# Reading an antibody interface on an AcrR family regulator

The binder, an antibody Fv, covered a mostly helical surface of an AcrR family transcriptional regulator from Kribbella. That surface ran from a basic patch near the N terminus, along a glutamate-rich helix, to a cluster of hydrophobic side chains. All structures and binding outcomes here were computed, and none was measured in an experiment.

Target sequence, possibly one domain of the protein: MASDENKARRRRQIAEAVWRLAARDGLEAVTLRQVADEAGVSMRLVQYYFGNRTTLLLAALEILNEEAEAAAQQRIGALGSDIPARELVRAILMELLPLDEDRRRRYVVQSAYFVRFLTDPQLQEVARTADPALESLLASILTADPTIESDDTFADAELLIAFAFGLQAEMLLNQLDEPHALRLLDRTLNRILGNPH

Starting binder: VH: EVQLVESGGGLVQPGGSLRLSCAASGLTSGYREMRWVRQAPGKGLEWVSLITSSDEQLYADSVKGRFIISRHNSKNILYLQMNSLRAEDTAVYFCARGQAIFSGEVWGQGTAVTVSA VL: DIQLTQSPSFLSASVGDRVTITCRASQGIALFLAWYQQKPGRAPKLLIYAVSALQSGVPSRFSGSGSGTVFTLTISSLQPEDFATYYCQQNFNLPTTFGQGTKLEIK

The predicted pose of the binder on its target:
Amino acid sequence: MASDENKARRRRQIAEAVWRLAARDGLEAVTLRQVADEAGVSMRLVQYYFGNRTTLLLAALEILNEEAEAAAQQRIGALGSDIPARELVRAILMELLPLDEDRRRRYVVQSAYFVRFLTDPQLQEVARTADPALESLLASILTADPTIESDDTFADAELLIAFAFGLQAEMLLNQLDEPHALRLLDRTLNRILGNPH
Amino acid sequence: EVQLVESGGGLVQPGGSLRLSCAASGLTSGYREMRWVRQAPGKGLEWVSLITSSDEQLYADSVKGRFIISRHNSKNILYLQMNSLRAEDTAVYFCARGQAIFSGEVWGQGTAVTVSA
Amino acid sequence: DIQLTQSPSFLSASVGDRVTITCRASQGIALFLAWYQQKPGRAPKLLIYAVSALQSGVPSRFSGSGSGTVFTLTISSLQPEDFATYYCQQNFNLPTTFGQGTKLEIK
């Protein structure tokens, strides 16, 4: 019990060091020695918990994603039941935007990992064959709401998701602030789904 | 494609011990939340245990103190150490990779455990 | 823990019938409800996640609906391969939990 809590805390501490280094210096600069120094632990302890650099980087990414998804689930769950499809879709798309410090950190770190995906054939194949679960989710929400008139809700979902990633990129580069990004999101929702009135 | 393969099931006497393994294929599949779910003969699905990506562990009340979920430090292998086994632990044990709310889960084929005198 | 109660527990139907299975949660679970199909001797297969989103490769005769605490799985025209046991699962709170199952048999 106590030793298991210490292991989880130590793994999380080391993962946080990976995130800080990746965000600051890019993923290629992240080494076991740099992670150990950043986390304030021995390199041997990092090797004990993660084995090697590749395992460490993948585990740190999954901890980041799992925690972010849990937070998103709580925010979406707090909306309650019986909200209009437009508002639920909007809330889900907002999860792709760096709207607080934790989400900003997530998307900066993910951008560092994205560069690795661009150059690694195995990761490219995983990305290419990935199930379009977010697109299917948004499409099902839109299809279930009779007030949404669309000839292709899957294509609408694809457009909205691609647009949200565009907003994410500009916000991460400080070229677009939050109020402006949300106005553009609402404008795009209106153009694709029709005005809310 | 992610695949999960369980092993280690078998026949064991009450009070005995058994360790189940689940090997995960795929680049990141073994680093996400993983679960053990069991199904007694002719019965429904019963959640047994999970381990998060950060190695936080949770157990069903029926197995607390007897079962230990763990993960290999560097390999994509999930374990379930089952101690003080009882007849009611007789089931097919599945491992599953937990998915976020936006996608489904991946399940293994199951490994059978029989606890019988 | 969030309890899920399915109704009916047992259902007999003919090929071509429309079948509806209900899952009731002990508290609100928003959209975090999935449906699984399981045939004897096989692992469960995901059909629907997030109440209504169809898993890739699942036939369109399967659909899900509901909100809050009450959810339904519908099979619009039953096929021979659809005779199986169906489970709902919530993934809103840990531990994730399952309904007790609905066995669908040929009439």

H: and L: mark the binder's heavy and light chains, each numbered sequentially, and residues without a prefix belong to the target. Each step mutated the reference, the best design so far, and was compared with it.

## 1. H:p.Leu27Met/H:p.Ser103Gly

H:Leu27 in CDR-H1 rested on Gln122 and Leu123, while H:Ser103 in CDR-H3 had no steady contact. The pair likely disfavored complex formation and was discarded. Methionine only grazed Glu62, glycine gained nothing, and H:Tyr31 lost Leu58. CDR-H1 may have become less well seated.

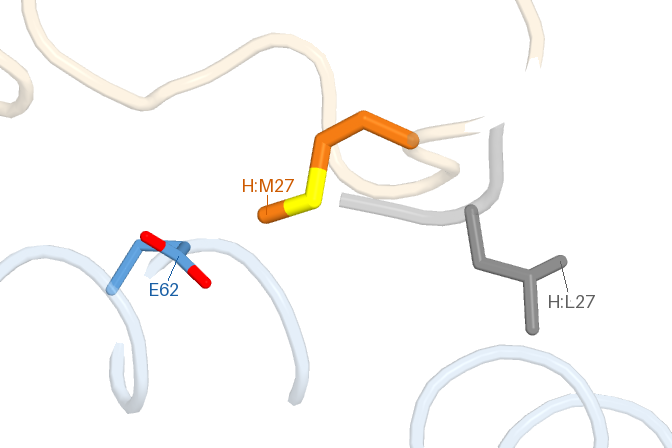
H:p.Leu27Met near Glu62, with the old binder laid onto the new pose; close-ups show old side chains gray, new ones orange and target residues blue. These views use one predicted model apiece and draw its polar contacts as dashes; the text follows the consensus of the predictions, so the two can differ.

## 2. H:p.Ser53Gly/L:p.Leu31Glu

H:Ser53 in CDR-H2 packed against Ile63 and hydrogen-bonded to Glu66 through both side chain and backbone, its backbone also reaching Arg11. L:Leu31 in CDR-L1 touched Leu88. The predicted effect on binding was strongly unfavorable, so the reference stayed. No reliable pose emerged. Removing the hydroxyl and putting a charge beside a leucine could each have been costly.

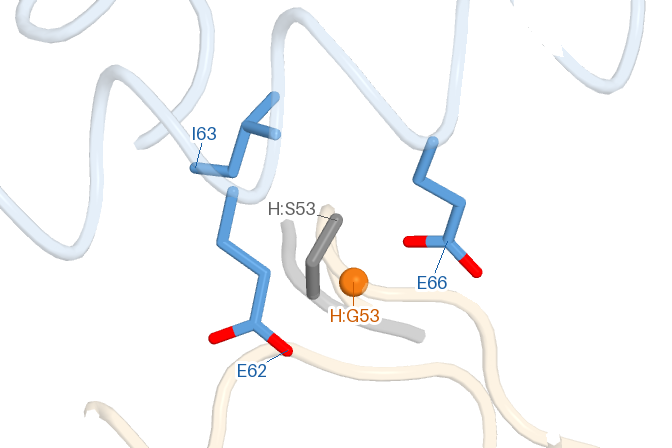
H:p.Ser53Gly with Glu62, Ile63 and Glu66.

## 3. L:p.Tyr49Thr/L:p.Ser56Arg

The framework residue L:Tyr49 lay against Ala133 and hydrogen-bonded to its backbone. L:Ser56 in CDR-L2 brushed Asp131. With these mutations, modelled binding dropped, and neither was kept. Threonine, probably too short, made no lasting contact, and arginine only skimmed Asp131 and Pro132. L:Ser52 also lost its hydrogen bond to Ser140.

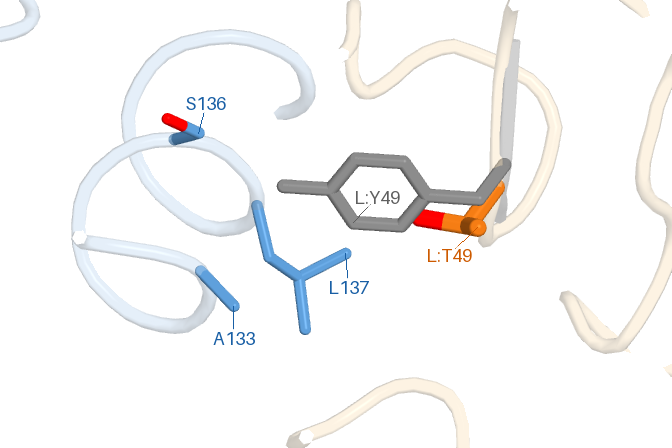
L:p.Tyr49Thr with Ala133, Ser136 and Leu137.

## 4. H:p.Ser53Asn/H:p.Asp55Gln

H:Ser53 bonded to Glu66 and Arg11, and nearby H:Asp55 formed salt bridges with Lys7 and Arg11. In summary, the pair was a large predicted setback and was dropped. Asparagine merely packed against Glu66, and glutamine against Ala8. A neutral amide cannot replace a carboxylate in a salt bridge, and the loss of this polar network plausibly explained the result.

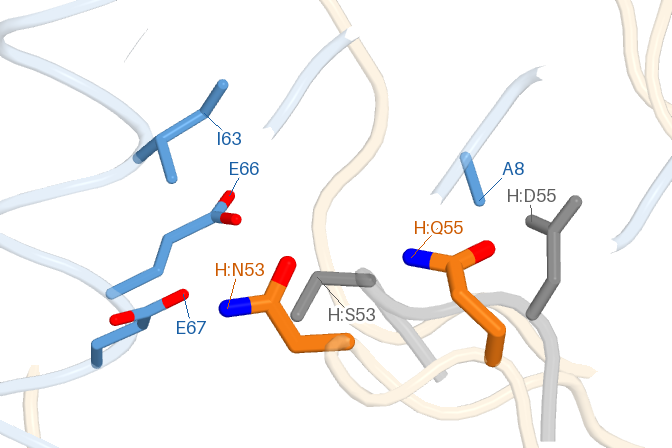
H:p.Ser53Asn/H:p.Asp55Gln with Ala8, Ile63, Glu66 and Glu67, the old binder laid onto the new pose.

## 5. H:p.Tyr31Phe/H:p.Ser54Glu

H:Tyr31 in CDR-H1 covered Thr55, Leu58, Ala59 and Glu62, whereas H:Ser54 lightly touched Ala8, Arg11 and Ile63. The expectation was that these mutations greatly weakened binding, and the reference stood. Phenylalanine lay instead against Arg11, Phe50, Ala59 and Ile63, and the new glutamate sat near Glu67. Charge repulsion, the displaced ring, or both may have been responsible.

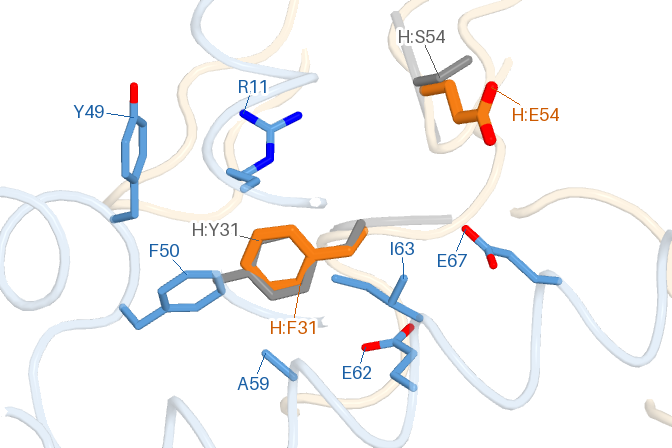
H:p.Tyr31Phe/H:p.Ser54Glu with Arg11, Phe50, Ala59, Ile63 and Glu67, the old binder laid onto the new pose.

## 6. L:p.Phe32Gly/L:p.Asn91Met

L:Phe32 in CDR-L1 packed against Gln73 and Ile76, and the backbone of L:Asn91 in CDR-L3 bonded to Gln73. These changes likely disfavored the complex and were not retained. Methionine preserved the backbone bond, but glycine held no contact and H:Phe102 lost Leu137. Removing the ring probably left a gap in the packing.

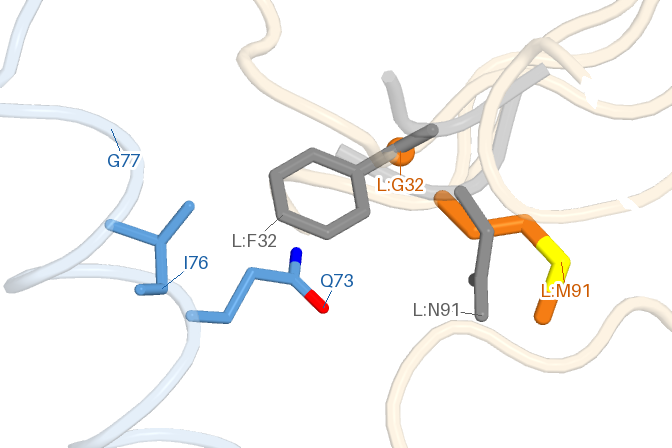
L:p.Phe32Gly/L:p.Asn91Met with Gln73, Ile76 and Gly77.

## 7. H:p.Tyr31Gly/H:p.Glu33Pro

H:Tyr31 spanned the helix from Thr55 to Glu62. H:Glu33 made a backbone hydrogen bond to Glu66, despite their like charges. The computed effect was unfavorable, leaving the reference unchanged. Glycine scarcely reached Glu62, and proline, which has no backbone NH, only packed against Glu66. The lost ring and bond apparently outweighed any relief from repulsion.

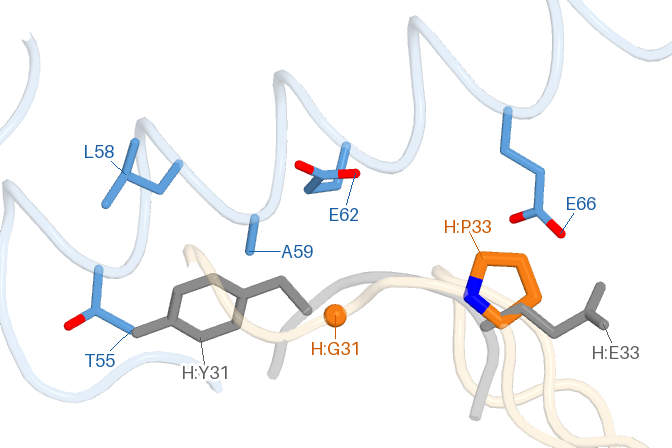
H:p.Tyr31Gly/H:p.Glu33Pro with Thr55, Leu58, Ala59, Glu62 and Glu66.

## 8. H:p.Glu56Lys/L:p.Ser56Asn

H:Glu56 in CDR-H2 grazed Ala8, as L:Ser56 did Asp131. After these mutations, predicted binding held about steady, and the reference was retained. Both new residues made the same faint contacts. Even a charge reversal seemed to matter little at this edge.

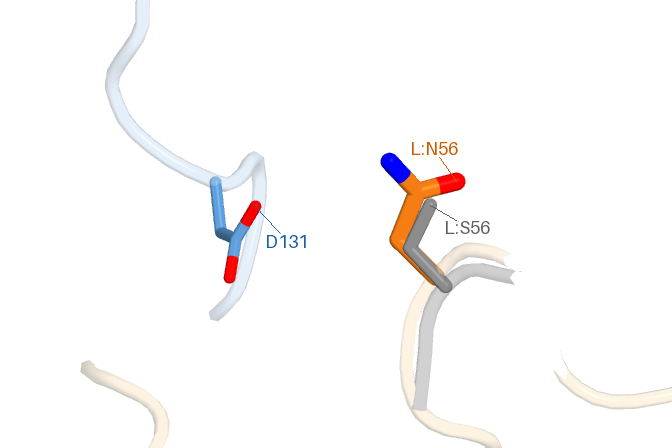
L:p.Ser56Asn beside Asp131.

## 9. H:p.Ser53Glu/L:p.Tyr49Leu

H:Ser53 engaged Arg11, Ile63 and Glu66, while L:Tyr49 held Ala133. The pair amounted to a major predicted setback and was set aside. The complex could not be modelled with confidence. Glutamate may have been repelled by Glu66, and leucine lacked tyrosine's hydroxyl. Glycine, asparagine and glutamate at H:53 all suggested a need for serine's small hydroxyl side chain, though each came with a second mutation.

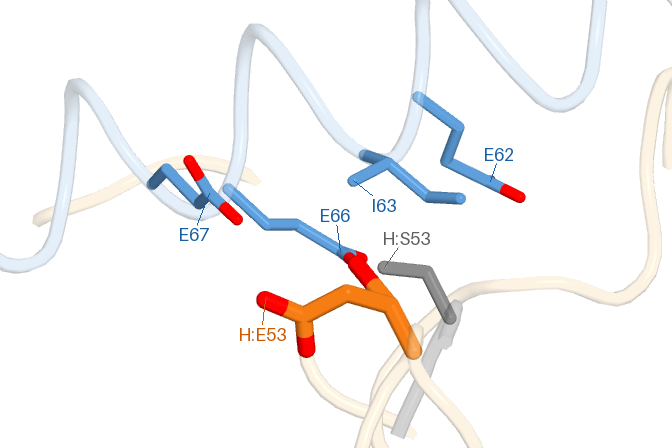
H:p.Ser53Glu with Glu62, Ile63, Glu66 and Glu67.

## 10. H:p.Leu27Asp/L:p.Phe32Tyr

H:Leu27 leaned on Gln122 and Leu123, and L:Phe32 on Gln73 and Ile76. These mutations were expected to weaken binding sharply and were rejected. There was no dependable pose to inspect. Aspartate would suit a leucine neighbor poorly, but its effect could not be separated from that of the added tyrosine hydroxyl.

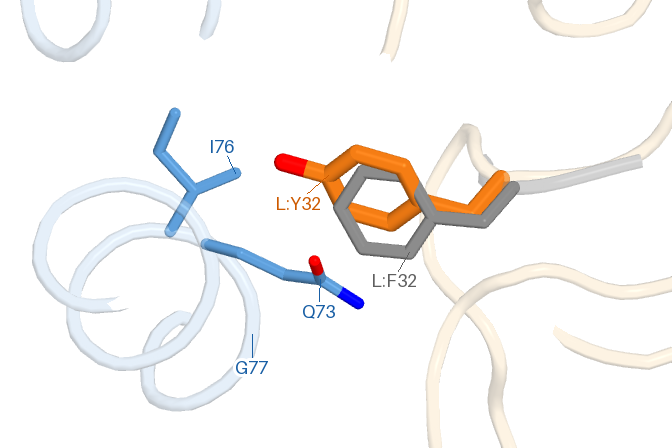
L:p.Phe32Tyr with Gln73, Ile76 and Gly77.

## 11. H:p.Thr28Ile/H:p.Phe102Ser

H:Thr28 in CDR-H1 touched Leu58 and Glu62, while H:Phe102 in CDR-H3 packed against Ile76 and Leu137. The pair likely disfavored complex formation heavily, and the reference remained. The pose was too uncertain to yield contacts. A small, polar serine probably could not fill the ring's hydrophobic site, although the isoleucine may have contributed.

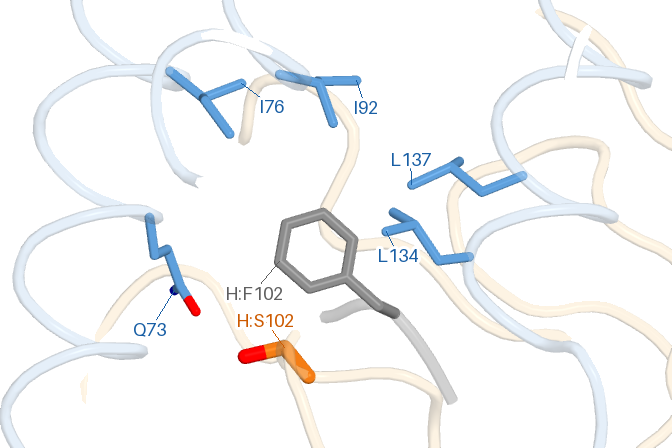
H:p.Phe102Ser with Gln73, Ile76, Ile92, Leu134 and Leu137, the variant laid onto the earlier design's pose.

## 12. L:p.Phe32Trp/L:p.Ala53Val

L:Phe32 lay on Gln73 and Ile76, and L:Ala53 in CDR-L2 just reached Ser136, Leu137 and Ser140. The predicted effect was favorable, and this variant became the reference. Tryptophan kept the packing and added a hydrogen bond to Gln73, while valine settled against Ser136 and Leu137. The indole NH and the extra nonpolar bulk may both have helped. L:Tyr49 lost its contacts with Ala133, so these appeared dispensable here.

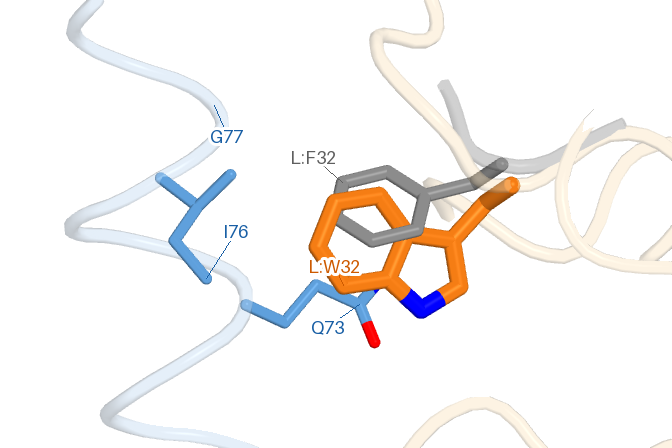
L:p.Phe32Trp with Gln73, Ile76 and Gly77.

## 13. H:p.Ala100Gly/L:p.Ala30Pro

H:Ala100 in CDR-H3 brushed Glu69, and L:Ala30 in CDR-L1 brushed Gly77. With both replaced, modelled binding rose, and the pair was carried into a new reference. Glycine still only grazed Glu69, but proline packed against Gly77 and Ser81. H:Phe102 gained Ile92, and L:Ser52 and L:Val53 gained contacts with Ser140, although H:Thr28 left Leu58 and Glu62. Proline may have steadied its loop while glycine let CDR-H3 settle.

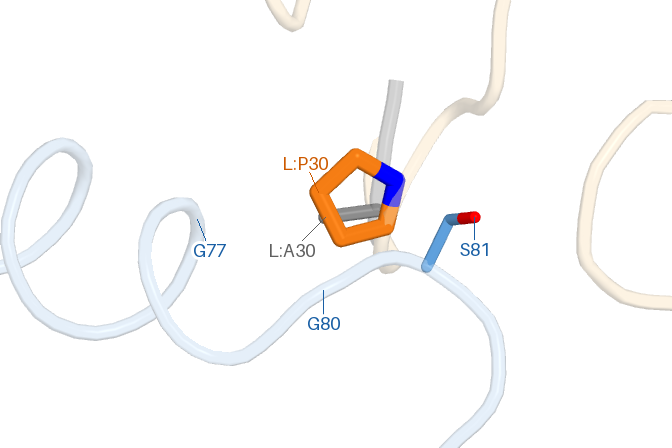
L:p.Ala30Pro with Gly77, Gly80 and Ser81.

## 14. H:p.Gly100Ile/L:p.Asn91Arg

H:Gly100 hardly touched Glu69, and L:Asn91 bonded to Gln73 through its backbone. Overall, the pair was a predicted setback and was not adopted. Arginine kept the backbone bond and isoleucine packed against Glu69, but H:Arg32 lost its salt bridge to that glutamate. H:Ile101 also lost Gln73, and H:Phe102 lost Ile92. The added bulk seemed to displace more useful contacts.

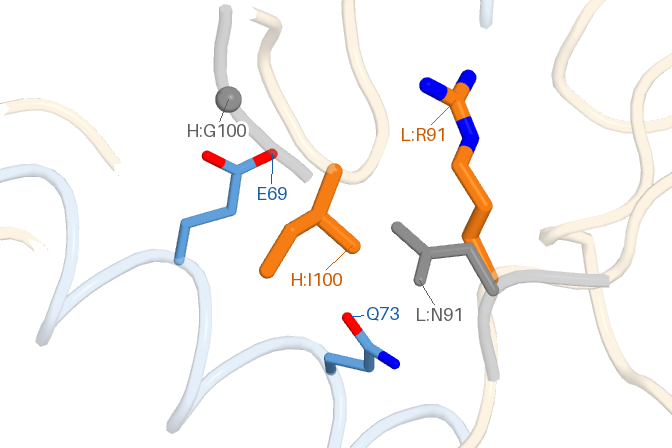
H:p.Gly100Ile/L:p.Asn91Arg with Glu69 and Gln73, the old binder laid onto the new pose.

## 15. H:p.Glu56Met/L:p.Ser52Gly

H:Glu56 skimmed Ala8, while L:Ser52 in CDR-L2 bonded to Ser140 through both backbone and side chain. Binding was expected to be about unchanged, and the reference stayed. Methionine remained marginal and glycine kept the backbone bond, though L:Val53 lost Ser140. The serine hydroxyl therefore appeared to add little.

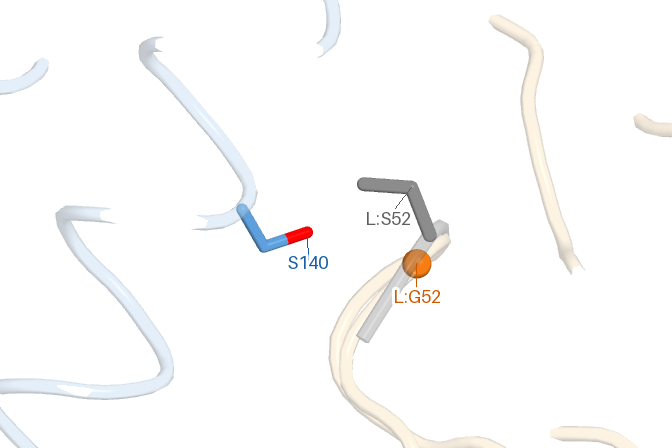
L:p.Ser52Gly beside Ser140.

## 16. L:p.Ile29Val/L:p.Tyr49Phe

L:Ile29 in CDR-L1 barely reached Ser81, and L:Tyr49 now only grazed Ser136. The pair likely disfavored complex formation and was discarded. Neither new residue held a contact, and L:Pro30 lost Ser81, L:Val53 lost Ser140 and H:Ile101 lost Gln73. The faint original contacts did not explain the outcome, so these positions may have mattered by supporting neighboring loops.

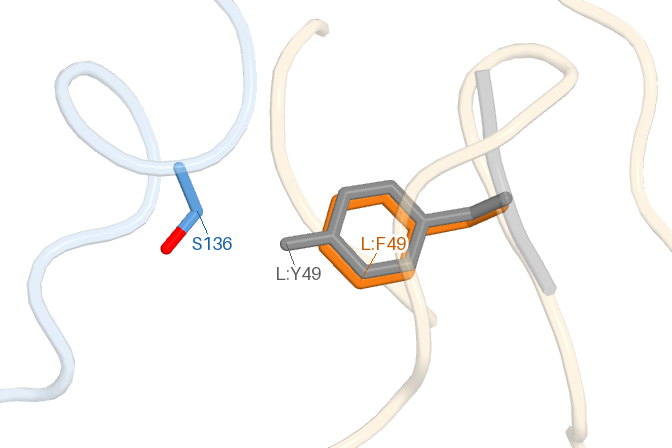
L:p.Tyr49Phe near Ser136.

## The final design and what this target wants

The best design came from step 13 and carried H:p.Ala100Gly/L:p.Ala30Pro/L:p.Phe32Trp/L:p.Ala53Val. Its interface was modelled with confidence, and it was predicted to bind better than the starting binder.

Final binder: VH: EVQLVESGGGLVQPGGSLRLSCAASGLTSGYREMRWVRQAPGKGLEWVSLITSSDEQLYADSVKGRFIISRHNSKNILYLQMNSLRAEDTAVYFCARGQGIFSGEVWGQGTAVTVSA VL: DIQLTQSPSFLSASVGDRVTITCRASQGIPLWLAWYQQKPGRAPKLLIYAVSVLQSGVPSRFSGSGSGTVFTLTISSLQPEDFATYYCQQNFNLPTTFGQGTKLEIK

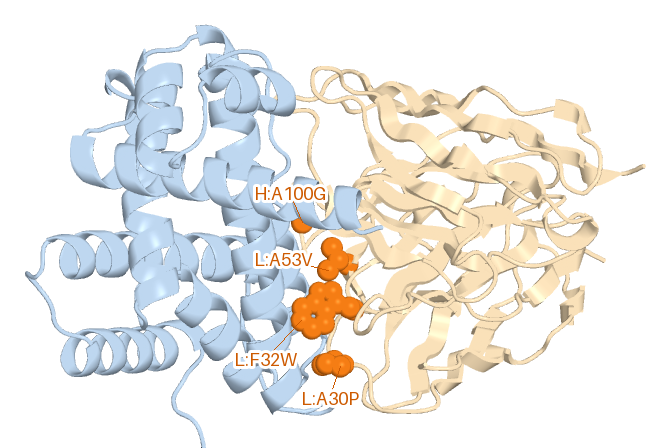
The whole final complex, with the target pale blue, the binder pale orange and side chains that differ from the start as orange spheres.

On the polar side, the predictions favored complementary charges and hydrogen bonds: H:Asp55 against Lys7 and Arg11, H:Arg32 against Glu62 and Glu69, and H:Ser53 and the H:Glu33 backbone against Glu66. They also favored keeping H:Tyr31 over Thr55 and Ala59.

On the hydrophobic side, they favored large rings, with H:Phe102 among Ile76, Ile92, Leu134 and Leu137, and L:Trp32 on Gln73 and Ile76. Compact nonpolar residues suited the margins, with L:Pro30 at Gly77 and Ser81, and L:Val53 at Leu137. The side chains at H:56 and L:52 appeared tolerant of change.

The predictions argued against new acids at H:53 or H:54 beside the glutamate-rich helix, stripping away interface rings, adding bulk at H:100 and L:91, and replacing H:Leu27 or L:Tyr49. Because mutations always came in pairs, each preference for a single position remained an inference.